# Recognizing a helical surface on a DUF1893 protein

The site on this DUF1893 domain-containing protein from Chloroflexota posed a problem of mixed chemistry. Its helices presented leucine, alanine and phenylalanine beside polar side chains and backbone groups. A partner had to cover the nonpolar surface while compensating any polar group it deprived of water.

Target sequence: MEDIDLARSLLKDDKQHLVIVKKGQVLFTSRERGIAPFFQAVKSMEKDLHNAAVADRVVGLAVAMLCLHARIASVYGGIASQKALDMLKKKGVAVSSGNTVPYISNYDGTDLCPFEKLAESCRKPSQLFAALLALFAEGGQ

Starting minibinder, 93 residues: SAEEARARMERVKARAKELREAGFKPGRKDVSNIVDAVVGDSMTGAEKRLLASLVYRHDNGEDVVPDLGRIDDDKQRMDMVTGFVKAVNIIDR

A model of the two together, with the target as the first chain:
């Protein structure tokens, strides 16, 4: 079984939103919505995520850039934005989706999700990662 | 106005390009102008001055991620980080 196939199957488990698999082993799971769990996994695991498979219920441009920063080899999005799919494909990442949408909107559907707006401003995955470091930094010590 | 905002943005992009091609870094006034064009009326004068300081310090080699992270209000921090990225990309483009 390919890592991405295992990740997809575990994503189907009730309430999982993110599953990361490498070499047949589950490296990380989260039931929490949003980009924060994936960001924390990328930050804490660093090179351990190289060549891993990521299944996430929602893949927008921000998740795609995090995948590129972490050198993820394959991605499945339950819902994926067209820009995210295009970026991952262009960079040689194996990617598929359950449902493709034009963009990932905010909670009200009135504008882009704030993290998608941020990601659109970034030229490189490393810029997005640095921005997320600032956004999720703990308050001053 | 929208026409004035567009003209201002084009001017700061052109100036940043000119400096980059000549091998120069933007000065404090250049950075202030870029920040003003990026955020317009969405930030206060104090916020613009802070953002310009962070952009200038970053362009001169300082790691300013901790300073951005110390902004307590989540919305304000998101707006500052977004403005920061936009301004830096104008300089580096």
């Amino acid at each position: 079984m390919e890592d991405i196939d295992l990740a997809r199957s575990l994503l189907k488990d009730d309430k999982q939103h993110l599953v990361i698999v490498k070499k047949g082993q589950v490296l990380f799971t989260s039931r929490e919505r949003g980009i924060a769990p994936f960001f924390q996994a990328v930050k804490s695991m660093e090179k351990d995520l190289h060549n891993a498979a990521v299944a996430d219920r929602v893949v927008g441009l921000a998740v795609a850039m995090l995948c590129l920063h972490a050198r993820i080899a394959s991605v499945y999005g339950g819902i994926a934005s067209q820009k995210a799919l295009d970026m991952l494909k262009k960079k040689g990442v194996a990617v598929s989706s359950g449902n493709t949408v034009p963009y990932i909107s905010n909670y009200d559907g009135t504008d882009l999700c704030p993290f998608e707006k941020l990601a659109e401003s970034c030229r490189k995955p490393s810029q997005l990662f640095a921005a997320l470091l600032a956004l999720f930094a703990e308050g001053g010590q | 106005s929208a026409e004035e905002a567009r003209a201002r943005m084009e001017r700061v992009k052109a100036r940043a390009k000119e400096l980059r091609e000549a091998g120069f870094k933007p000065g404090r006034k250049d950075v202030s102008n870029i920040v003003d064009a990026v955020v317009g009326d969405s930030m206060t004068g104090a916020e613009k001055r802070l953002l310009a300081s962070l952009v200038y310090r970053h362009d001169n080699g300082e790691d300013v991620v901790p300073d951005l992270g110390r902004i307590d209000d989540d919305k304000q921090r998101m707006d500052m980080v977004t403005g920061f990225v936009k301004a830096v990309n104008i300089i580096d483009r």

Binder helix 5 supplied most of the initial interface, running from R77 and M78 against target L135, through V81 and V85, to K86 and N89 against target S121. From helix 4, V65 and L68 met target A134. All structures and binding outcomes described here came from computation rather than measurement.

## Design 1: V81S

V81S rendered the binder far less potent in predicted binding than the starting design. In the middle of helix 5, valine had rested against target A131 and L135; with serine, the binder could not be placed reliably. The small hydroxyl side chain was probably a poor cover for this nonpolar patch.

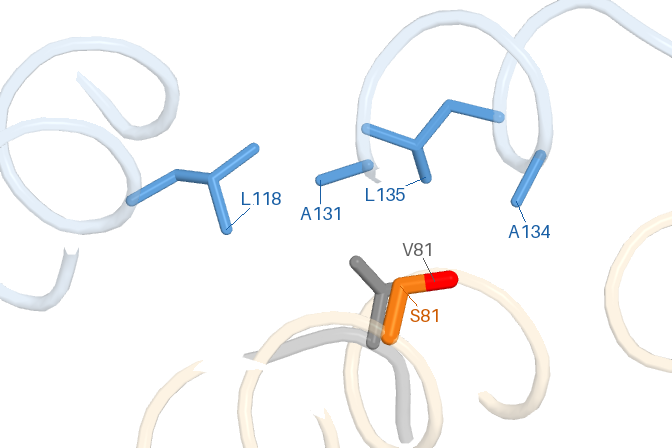
V81S beside target L118, A131, A134 and L135, with the old side chain in gray, the new one in orange and target residues in blue. Only one of the repeated predictions is pictured each time, with dashes for its possible hydrogen bonds; the text goes by what most predictions agree on, which may be fewer bonds.

## Design 2: D72K

With D72K swapped in, the design ended up a stronger predicted binder than the start, and the mutation was carried forward. Neither side chain at this loop position made lasting contact with the target, although binder V85 now reached target Q127. Reversing the charge may have acted indirectly, but the contacts did not establish how.

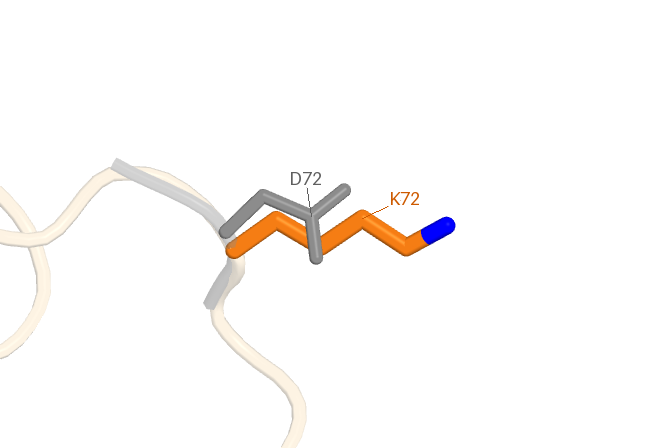
D72K, with no target residue close enough to be drawn.

## Design 3: N89Y

According to the prediction, N89Y made the binder much worse at holding the target than the best design so far. Late in helix 5, asparagine had hydrogen-bonded to target Q127 and the backbone of S121 while lying against R123. The tyrosine variant had no dependable binding mode, suggesting that its bulky ring could not reproduce the compact amide's geometry.

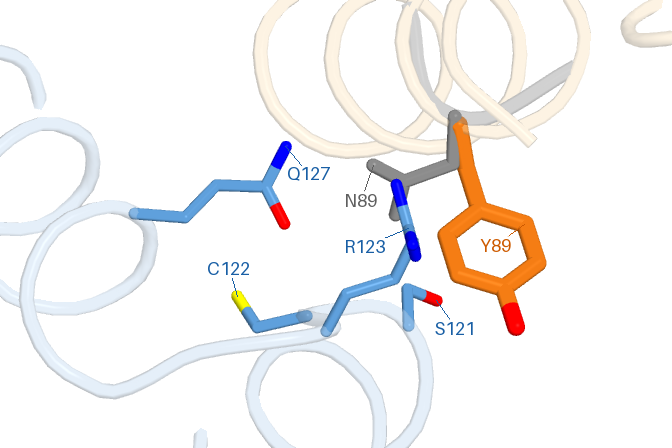
N89Y laid onto the earlier design's pose, with target S121, C122, R123 and Q127.

## Design 4: R77V

R77V left the binder far less potent in the model. This helix 5 arginine had leaned on target L135 and hydrogen-bonded to the backbone of A134 and L135. With valine, no convincing complex emerged. Its short side chain offered no donor for backbone carbonyls, a likely cause of the loss.

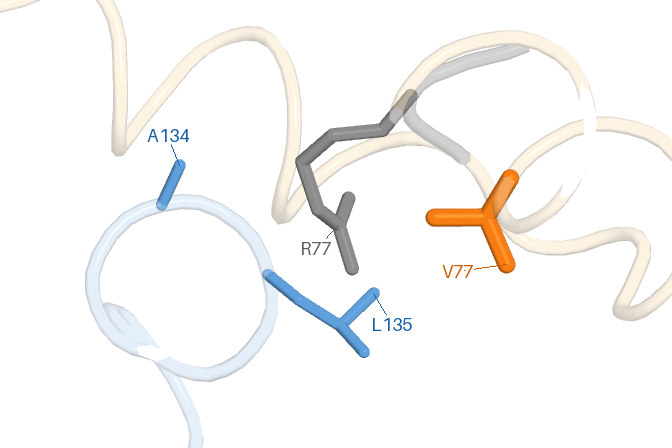
R77V beside target A134 and L135.

## Design 5: D92N

Swapping in D92N produced a much weaker predicted binder. Near the end of helix 5, aspartate and asparagine alike only grazed target R123. Removing the negative charge may have cost a longer-range attraction to that arginine, but the contacts did not explain so large an effect.

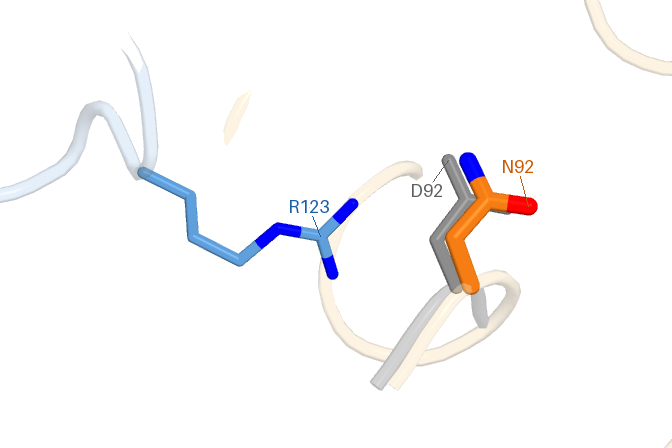
D92N near target R123.

## Design 6: R77M

The prediction had R77M making the binder far worse at holding the target. Arginine's contacts with target A134 and L135 gave way to an uncertain placement. Methionine is long and flexible, yet it fared poorly, as valine had. Together the two variants pointed to the charged, hydrogen-bonding guanidinium group as the feature that mattered.

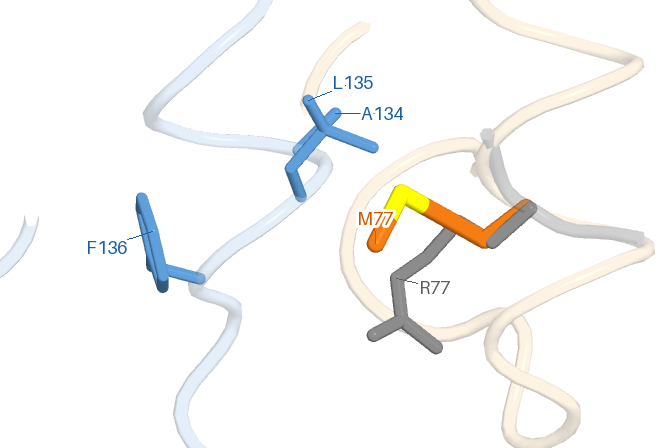
R77M laid onto the earlier design's pose, with target A134, L135 and F136.

## Design 7: N89E

N89E sharply lowered the binder's computed potency. Glutamate stayed against target R123 and formed a salt bridge with it, but the hydrogen bonds to target S121 and Q127 disappeared, as did the contact between binder V85 and Q127. The ion pair apparently could not repay the loss of the amide's interactions, consistent with the tyrosine result.

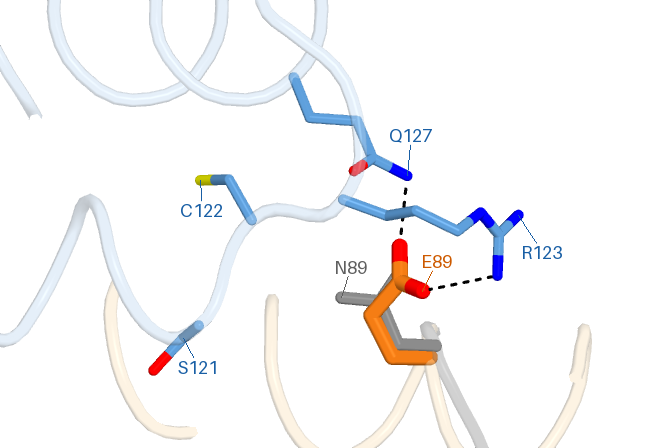
N89E beside target S121, C122, R123 and Q127.

## Design 8: V81I

With V81I in place, predicted binding ended up far weaker than in the best design so far. Isoleucine kept valine's contacts with target A131 and L135 and added A134. Elsewhere, binder M78 reached target L118, and binder R93 reached target R123. These gains did not account for the outcome; the extra carbon may have disturbed a close fit between the helices.

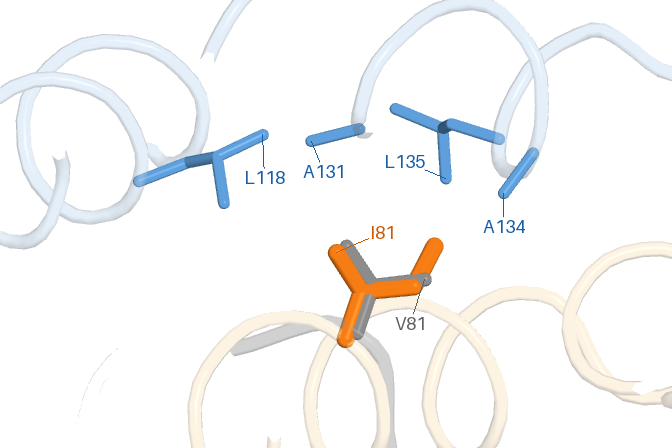
V81I among target L118, A131, A134 and L135.

## Design 9: L68F

According to the prediction, L68F made the binder better at holding the target, and it joined D72K in the best design so far. On helix 4, leucine had by then only brushed target A134, whereas phenylalanine settled against it. Binder V81 gained target L118 and A134, and binder R93 gained target R123, while binder V65 lost target L133. The broad ring plausibly filled space left above the small alanine.

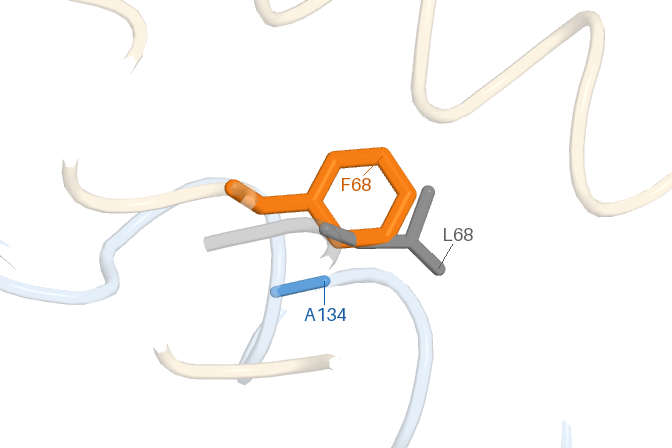
L68F beside target A134.

## Design 10: V81I

V81I, now tried alongside F68, rendered the binder far less potent in the prediction. Valine had touched target L118, A131, A134 and L135; isoleucine retained all but L118. Its poor showing in both backgrounds, together with that of serine, suggested that this position selected for shape as well as nonpolar character.

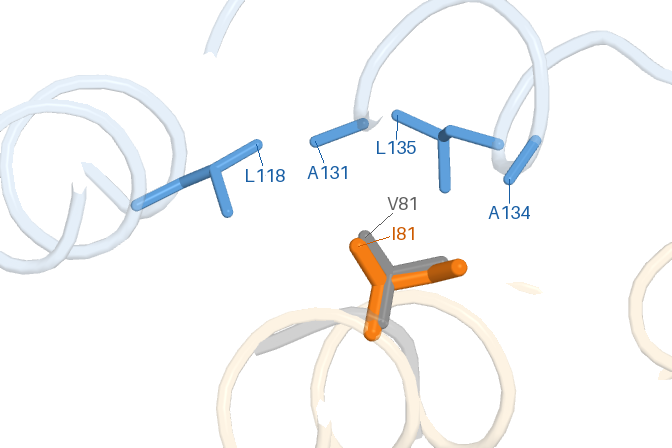
V81I with target L118, A131, A134 and L135.

## Design 11: M78D

Once M78D was swapped in, the design was expected to bind much more weakly. From helix 5, methionine had nestled among target P114, F115, L118 and L135. The aspartate variant found no well-defined position on the target, probably because stripping water from a carboxylate is costly in such hydrophobic surroundings.

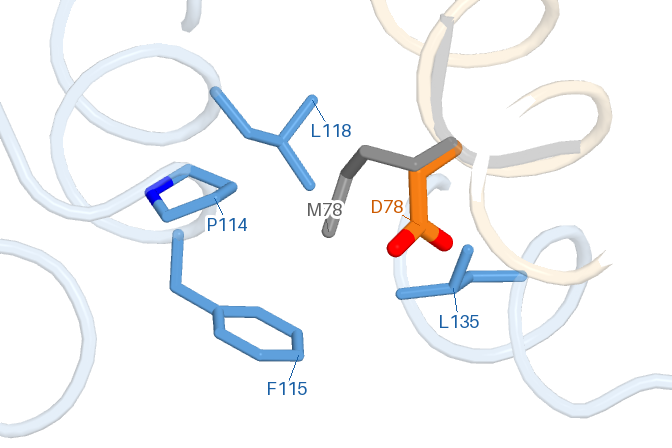
M78D laid onto the earlier design's pose, with target P114, F115, L118 and L135.

## Design 12: V85Y

In the model, V85Y made the binder far worse at holding the target. This helix 5 valine had fitted against target S121, C122 and Q127. Tyrosine gave up C122 and extended to A130 and A131, while binder V81 lost target L135. The larger side chain seemed to gain its reach at the expense of neighboring packing.

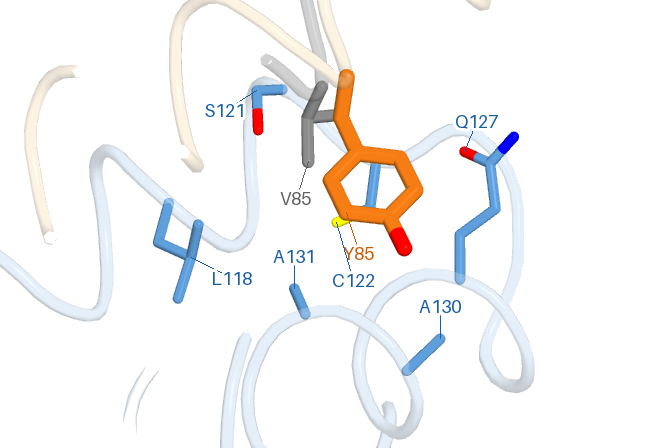
V85Y among target L118, S121, C122, Q127, A130 and A131.

## Design 13: G69S

G69S rendered the binder much less potent in computed binding. This helix 4 glycine had skimmed target A134 and the loop from A137 to G140. Serine kept only glancing contact with A137 and E138, and binder V81 lost target A134. Even a small side chain may have obstructed the target's close approach.

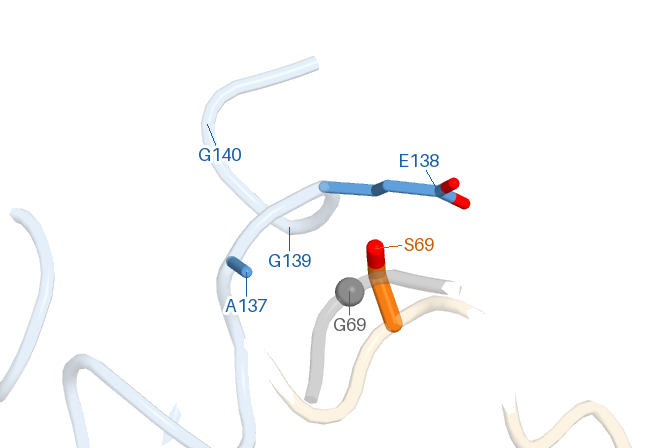
G69S near target A137, E138, G139 and G140.

## Design 14: K25P

With K25P swapped in, the binder was predicted to bind about as well as the best design so far, and the mutation was not kept. Neither lysine nor proline engaged the target consistently from this binder loop, which presumably tolerated a stiffer backbone without disturbing the interface.

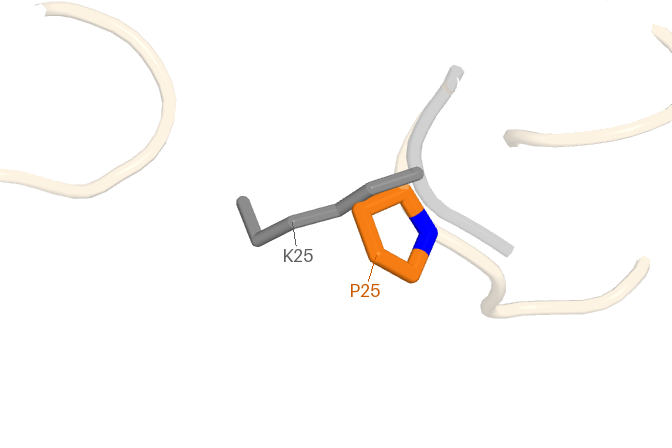
K25P, with no target residue near enough to be shown.

## Design 15: F68Q

By the prediction, F68Q left the binder much worse at holding the target. Phenylalanine had covered target A134, and with glutamine the arrangement of the complex became uncertain. An alanine methyl group offers an amide no hydrogen bond. Taken with the leucine comparison, this suggested a preference for a broad nonpolar surface.

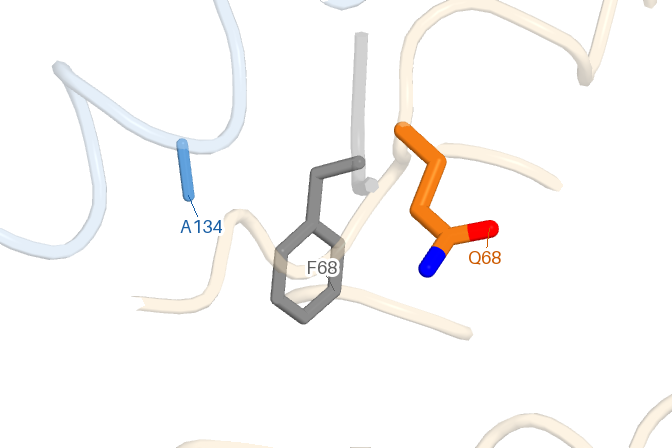
F68Q laid onto the earlier design's pose, with target A134.

## Design 16: D74M

D74M rendered the binder more potent in predicted binding, and it was retained. Early in helix 5, aspartate had made no persistent target contact, whereas methionine lightly touched target L135. Binder R77 also gained a hydrogen bond to the backbone of target A137. Removing a nearby carboxylate may have freed that arginine, besides bringing a more suitable side chain toward the leucine.

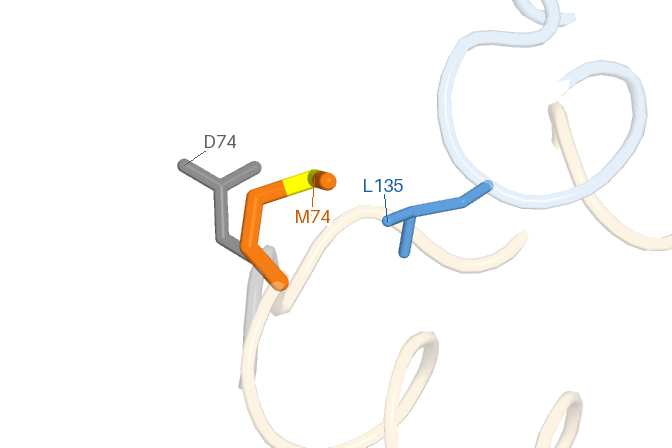
D74M near target L135.

## The resulting complex

Design 16 was the best overall, combining L68F, D72K and D74M. It was predicted to bind far better than the start, and its interface was modelled with confidence. In that complex, the backbone of binder G69 also hydrogen-bonded to the backbone of target G139.

Final sequence: SAEEARARMERVKARAKELREAGFKPGRKDVSNIVDAVVGDSMTGAEKRLLASLVYRHDNGEDVVPDFGRIKDMKQRMDMVTGFVKAVNIIDR

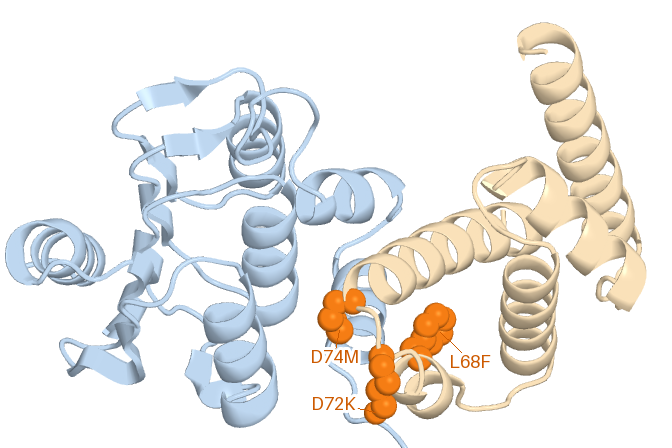
The final complex, with the target in pale blue, the binder in pale orange and side chains that differ from the start as orange spheres.

## What the target asked of a binder

The predictions favored a closely fitted nonpolar face on binder helix 5: methionine at 78 for the hydrophobic cluster around target F115, and compact valines at 81 and 85. Hydrogen-bonding residues flanked that face, with arginine at 77 addressing the target backbone around L135 and asparagine at 89 bridging target S121 and Q127. On helix 4, they favored phenylalanine at 68 over target A134 and glycine at 69 beside the target loop. At the binder's margins, lysine at 72 and methionine at 74 outranked aspartate, whereas aspartate outranked asparagine at 92.

The changes to avoid, by the same predictions, were polar or charged groups at binder positions 68, 78 and 81, added bulk at 69, 81 and 85, and replacements that sacrificed the hydrogen bonds at 77 or 89, even in exchange for a salt bridge.